# Fitting a nanobody to a Dokdonella glutaredoxin

The surface of Dokdonella glutaredoxin covered by this nanobody consisted of two helices, the loops that follow them, and parts of a long loop near the N-terminus. Every structure and binding effect described here was predicted by computer, and none was measured.

Target sequence: MLRRTLLALALVVGTMSVAGAQPALSDIHAPKVTMYATATCGYCAKARTWFTEHDVQWEERDIEKSASAAAEWKAAGGVGTPLIVIGEAKINGFDEAKIGAELAKYAGKRS

Starting nanobody, numbered sequentially along its chain: QVQLQESGGGLVQPGGSLRLSCAASGFTLSEYSMSWVRQAPGEGREWVSSIRGFFGGTYYADSVKGRFTIARDNVKNTLYLLMDSLKSDDTAVYYCARSKGATGIYDSWGQGTQVTVSS

Modelled complex:
Amino acid sequence: MLRRTLLALALVVGTMSVAGAQPALSDIHAPKVTMYATATCGYCAKARTWFTEHDVQWEERDIEKSASAAAEWKAAGGVGTPLIVIGEAKINGFDEAKIGAELAKYAGKRS
Amino acid sequence: QVQLQESGGGLVQPGGSLRLSCAASGFTLSEYSMSWVRQAPGEGREWVSSIRGFFGGTYYADSVKGRFTIARDNVKNTLYLLMDSLKSDDTAVYYCARSKGATGIYDSWGQGTQVTVSS
């Protein structure tokens, strides 16, 4: 029973695009990631793409739409957008190397 | 250029064990969610197991839970599937795949390695 062109598909599960691969996203060992952003910030858009591609969950706070988000951003030392907070680390700007290095501290060990 | 190459398949008796390897090049394996997906003859592809990129959380299909273990070696940039208590229903070509995001959409695949469980 094939179905590759049957992506619209009638189905049998376990076909194409491999249904149901990801369980619930509440992995309690993942760090909290918060991005302070604006809707039109170009580096914020790059960060959203990068987080999605790397399967990193994040909470987003819009500092133009929320006064409390703006206060948090300022108190955390924000200098522009994005400000990315990973656990206790605060990273001004979309710096892939710093973000990746910080996330890697949470890598689980398996042997 | 992203490449994935599986190895370690073979013929094994029921109850036996195998370790599959997937050597990755062109990217840092630990920064992406990685999956094993299998395809039995005449069947569609079936998700087997995933390991989450940075955080290393592991996930298994119900059909393999408790028997299979996904792991990775970040120094060798290699993904593993340790398969124990193999059954005839586990006979398939096993593929290593890199996820684009968390939705089971895969942007890179290996060529596959054949696992045959037969008495």

At the start, the binder's CDR2 loop placed Phe54 against target Trp50, His54, Val56, Gly100 and Leu103, and Phe55 against target Ala30, Pro31, Leu103 and Tyr106. Binder Ser33 and Arg52 held target Asp55, while binder Val37, Tyr106 and Trp109 gathered around target Val18.

## Around target His54 and Asp55

The mutation S33N, in CDR1, reduced predicted binding. Binder Ser33 had hydrogen-bonded to target Asp55, and the variant could not be placed reliably. Asparagine also donates hydrogen bonds, but its larger amide may not fit where a small hydroxyl did.

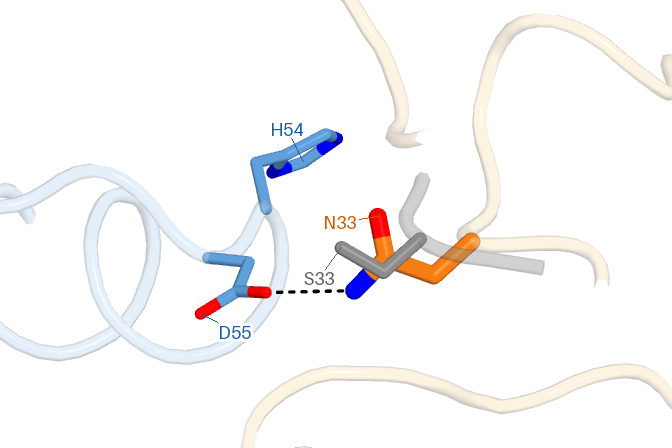
S33N near target His54 and Asp55, with the old side chain in gray, the new one in orange and target residues in blue. In every panel, a dashed line is a polar contact in that particular model; the text counts only contacts that most of the models share.

The CDR2 variant F55R/T58W ranked lower than the start, with an uncertain pose. It put a charge where binder Phe55 had met a largely nonpolar patch and added bulk at Thr58, which had no lasting contact. Either could have been responsible.

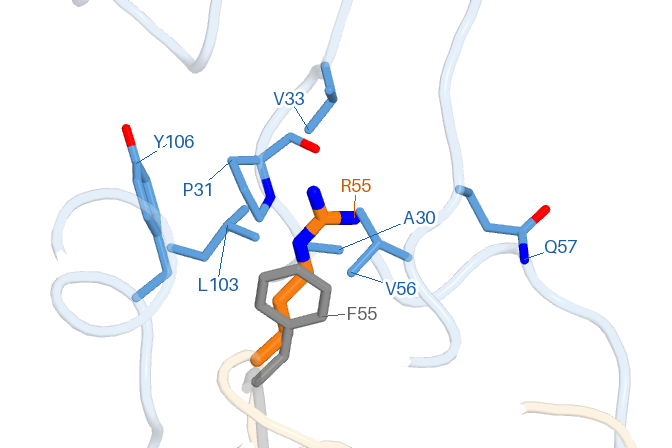
F55R laid onto the earlier pose, with target Ala30, Pro31, Leu103 and Tyr106.

With E31Y, predicted binding was essentially unchanged, and the starting design was retained. In CDR1, a backbone hydrogen bond from Glu31 to target His54 gave way to tyrosine packing against target His54 and Gly100. Binder Phe55 also lost its backbone bond to target Gly108, so gains and losses may have cancelled.

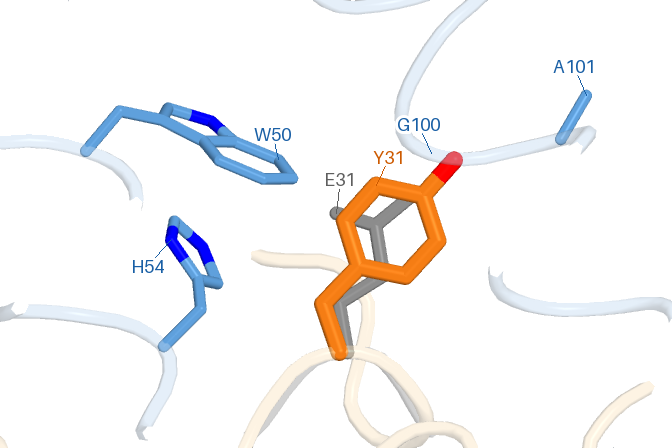
E31Y with target Trp50, His54, Gly100 and Ala101.

R52K/Y106P lowered predicted binding and left the complex poorly defined. Binder Arg52 had given target Asp55 both a salt bridge and a hydrogen bond to its backbone, a combination that lysine's single amine may struggle to match. In CDR3, proline removed the ring that had rested on target Val18.

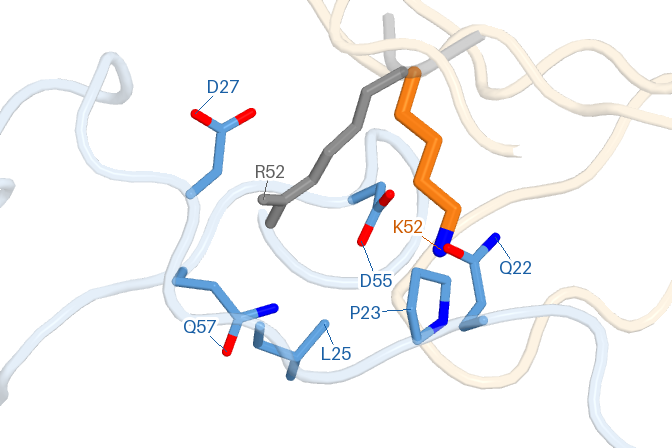
R52K laid onto the earlier pose, near target Asp27, Asp55 and Gln57.

## CDR2 and the target's N-terminal loop

F55W/A102R also ranked lower, without a dependable pose. Tryptophan may have been too large for the site of binder Phe55 beside target Ala30 and Pro31. However, CDR3 also received a long, charged side chain where Ala102 had only grazed target Asp55.

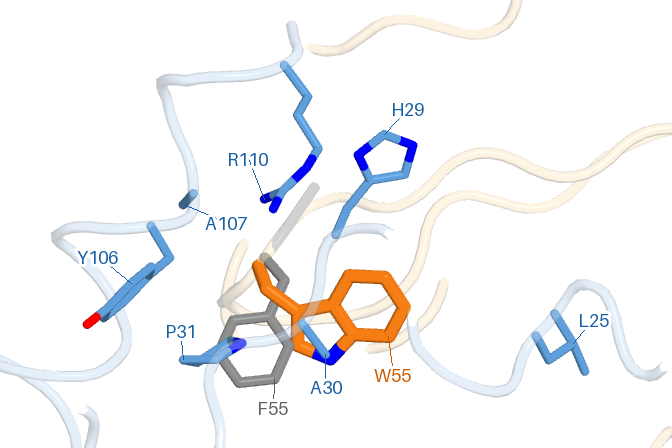
F55W with target His29, Ala30, Pro31 and Tyr106.

G57T/K100R improved predicted binding and became the best design so far. Binder Gly57 had hardly reached target Asp27, whereas threonine packed against it and formed a hydrogen bond, as suits a hydroxyl facing a carboxylate. CDR3 position 100 traded a faint contact with target Glu53 for one with Thr52. The threonine offers the clearer explanation, but the mutations came together and the pose shifted.

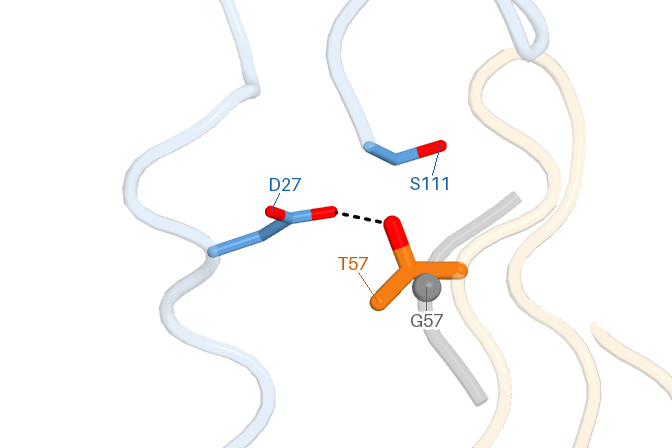
G57T with target Asp27 and Ser111.

Against this new design, Y59L/G104A ranked far lower, and its placement was unresolved. Binder Tyr59 in CDR2 had lain against target Leu25, which leucine might cover less well. Gly104 had no regular target contact, but its flexibility may have helped shape CDR3.

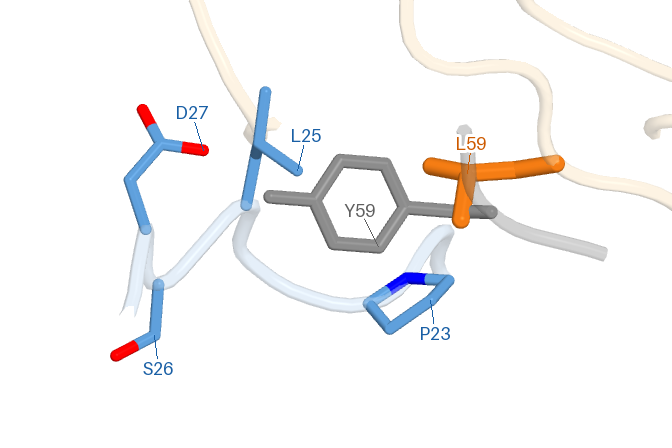
Y59L with target Pro23, Leu25, Ser26 and Asp27.

Predicted binding fell with F55V/Y59L. Binder Leu59 still reached target Leu25, so leucine could preserve that contact. Binder Val55 kept the backbone bond to target Gly108 and touched His29 and Ala30, but lost target Pro31, Leu103 and Tyr106, apparently being too short to span the patch. Binder Phe54 also parted from target Ala104.

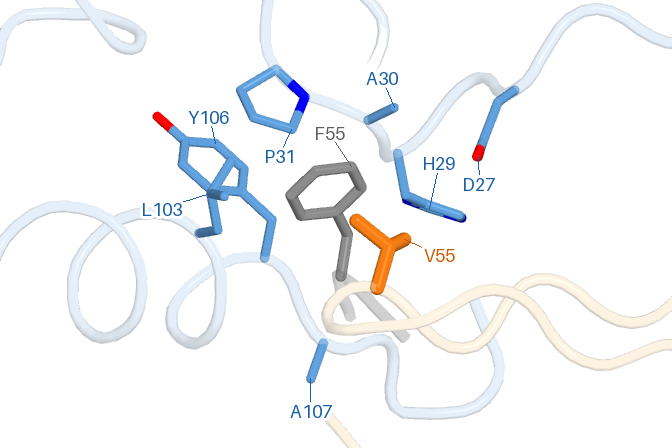
F55V with target His29, Ala30, Pro31, Leu103 and Tyr106.

## Aromatic residues facing the helices

Y32K/F54L greatly reduced predicted binding, and no convincing pose emerged. Two binder rings disappeared together: Tyr32, which had leaned on target Glu53 and His54, and Phe54, which had contacted both helices. Neither lysine nor leucine offers a comparable flat surface.

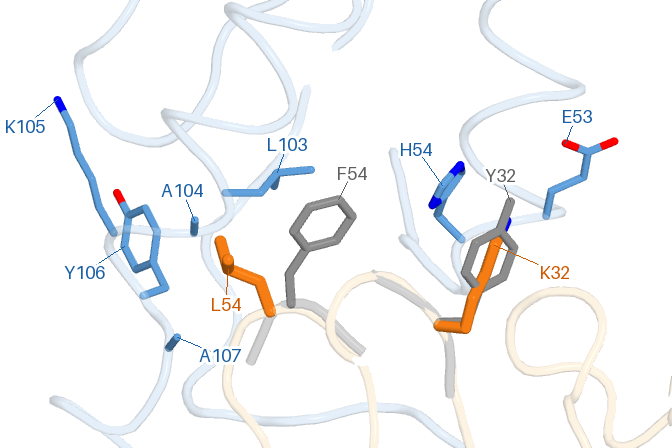
Y32K/F54L laid onto the earlier pose, near target Glu53, His54, Leu103 and Ala104.

Y32D alone ranked far lower, again without a settled pose. Aspartate removed the CDR1 ring and would bring negative charge near target Glu53, so both lost packing and repulsion are plausible causes.

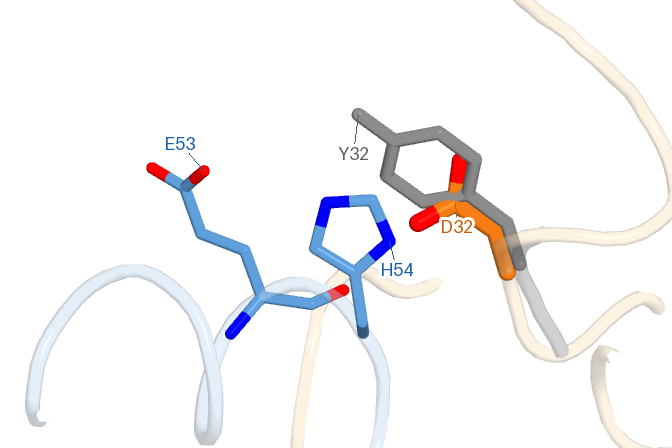
Y32D laid onto the earlier pose, beside target Glu53 and His54.

F55Y/I105T ranked higher and was carried forward. Binder Tyr55 preserved the phenylalanine's packing and its backbone bond to target Gly108. CDR3 position 105 made no persistent contact before or after, but neighbouring binder Tyr106 gained a hydrogen bond to target Gln22. The contacts did not reveal which mutation helped.

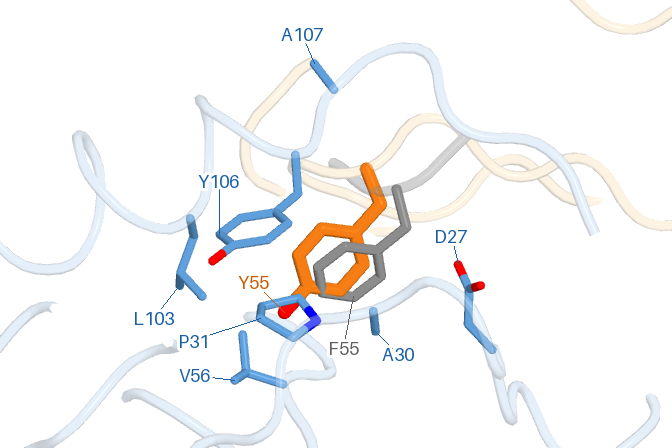
F55Y with target Ala30, Pro31, Leu103 and Tyr106.

The double reversion Y55F/T57G reduced predicted binding. The ring at binder position 55 kept its partners, while glycine gave up the hydrogen bond to target Asp27 and the packing against Asp27 and Ser111. This suggests a role for Thr57, without isolating it.

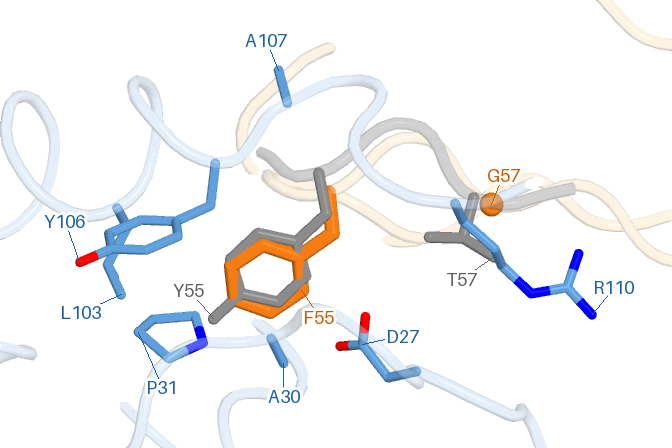
Y55F/T57G with target Asp27, Ala30, Pro31 and Tyr106.

## CDR3 and CDR2 around target Glu53 to Asp55

Predicted binding improved with S99Q/A102G, giving a new best design so far. In CDR3, Ser99 had merely brushed target Glu53, whereas the longer glutamine hydrogen-bonded to target Asp55. Binder position 102 had no stable contact in either form. Target Glu53 gained a salt bridge with binder Arg100 and a backbone bond with binder Gly101, perhaps because the loop could settle differently. In exchange, binder Tyr32 lost its contact with Glu53, and binder Ser33 its bond to Asp55.

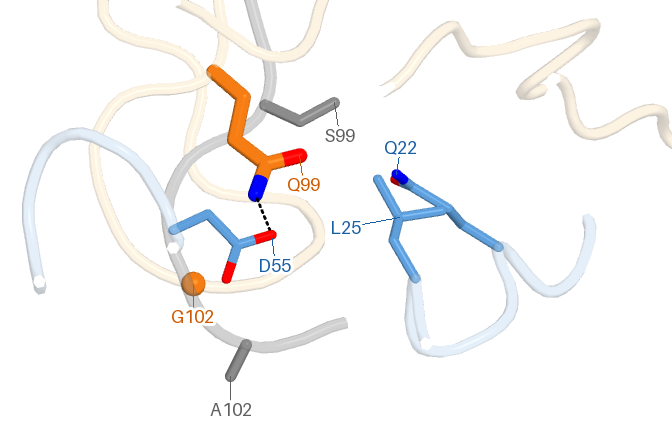
S99Q/A102G with target Gln22, Leu25 and Asp55.

Y55F/Q99L ranked far below that design. Contacts at binder position 55 were preserved, but Leu99, whose side chain cannot hydrogen-bond, left target Asp55 for Leu25. Binder Gly101 lost its bond to target Glu53, although binder Ser33 regained Asp55. Disruption of the polar CDR3 contacts seems the likelier cause.

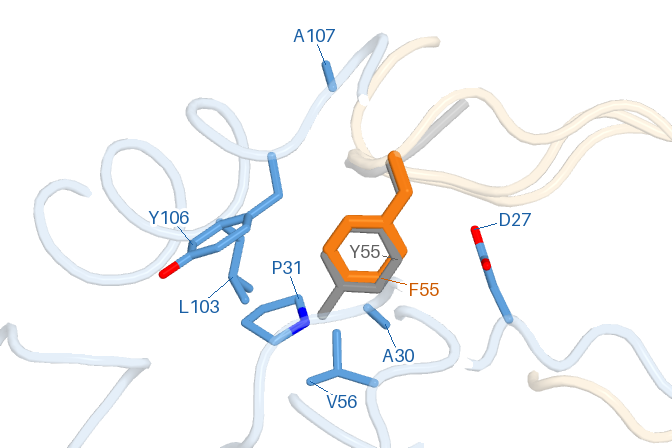
Y55F with target Ala30, Pro31, Leu103 and Tyr106.

Y55V/T103N sharply reduced predicted binding. Binder Val55 picked up target His29 but lost Pro31 and Leu103, as valine had before. In CDR3, Asn103 retained the threonine's contact with target Ala24 but not Gln22. Binder Gln99 switched from target Asp55 to Gln22, binder Ser33 returned to Asp55, and binder Gly101 lost its bond to target Glu53.

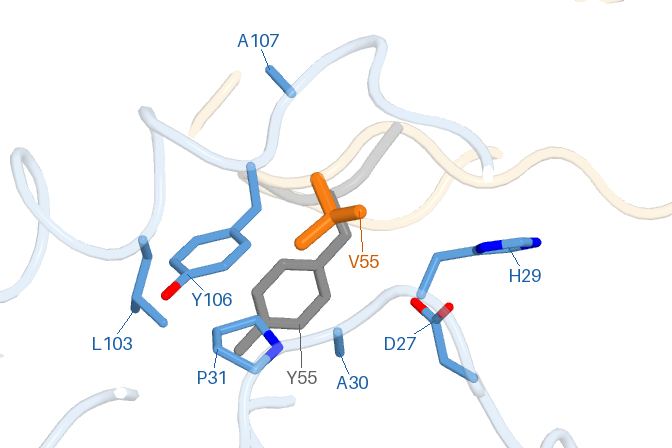
Y55V with target His29, Ala30, Pro31, Leu103 and Tyr106.

Y32S/F54S ranked much lower and could not be positioned with confidence. Small, polar serines presumably could not replace the packing of binder Tyr32 on target His54, or of binder Phe54 among target Trp50, His54, Val56, Gly100 and Leu103.

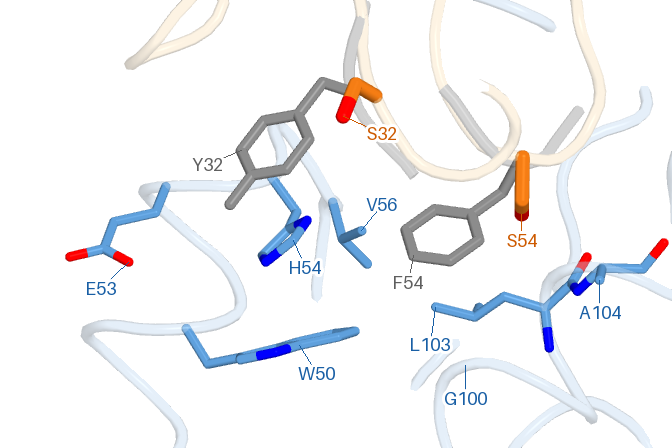
Y32S/F54S laid onto the earlier pose, with target Trp50, His54, Val56 and Leu103.

G53A, in CDR2, improved predicted binding and was kept. Glycine had made no consistent contact, and alanine only skimmed target His54. Binder Ser33 regained its hydrogen bond to target Asp55, and both Ser33 and Arg52 packed against that residue. Meanwhile, hydrogen bonds from binder Trp47, Gln99 and Gly101 to target Ala19, Asp55 and Glu53, respectively, disappeared. The methyl group may have steadied CDR2, but this mixed exchange does not by itself explain the gain.

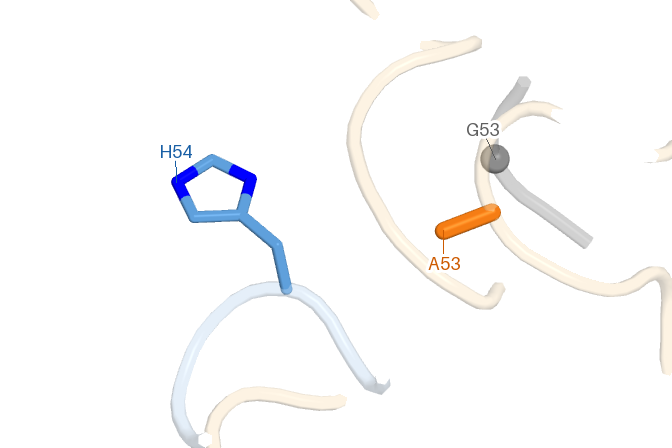
G53A beside target His54.

## What this surface asks of a binder

The best design overall carried G53A/F55Y/G57T/S99Q/K100R/A102G/I105T. It ranked far higher than the start, and its interface was predicted with confidence.

Final sequence: QVQLQESGGGLVQPGGSLRLSCAASGFTLSEYSMSWVRQAPGEGREWVSSIRAFYGTTYYADSVKGRFTIARDNVKNTLYLLMDSLKSDDTAVYYCARQRGGTGTYDSWGQGTQVTVSS

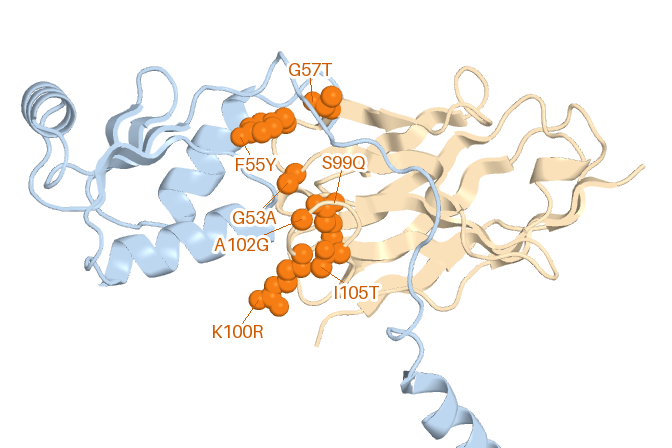
The final complex, with the target in pale blue, the binder in pale orange and side chains that differ from the start as orange spheres.

The predictions favored aromatic rings at binder positions 32, 54 and 55: Tyr32 against target His54, Phe54 against both helices, and Tyr55 spanning from target Ala30 and Pro31 to Leu103 and Tyr106. They also favored polar partners for the target's acids, with binder Ser33 and Arg52 at Asp55, Thr57 at Asp27, and Arg100 at Glu53. Along the target's N-terminal loop, binder Trp47, Tyr59, Tyr106 and Trp109 supplied further aromatic packing.

Single mutations argued against asparagine at binder position 33 and aspartate at 32, and for alanine over glycine at 53. Paired mutations suggested, less directly, avoiding smaller side chains at 54, valine, arginine or tryptophan at 55, and leucine at 99. Overall, the predictions favored keeping the rings and making modest changes around the contacts with the target's acidic residues.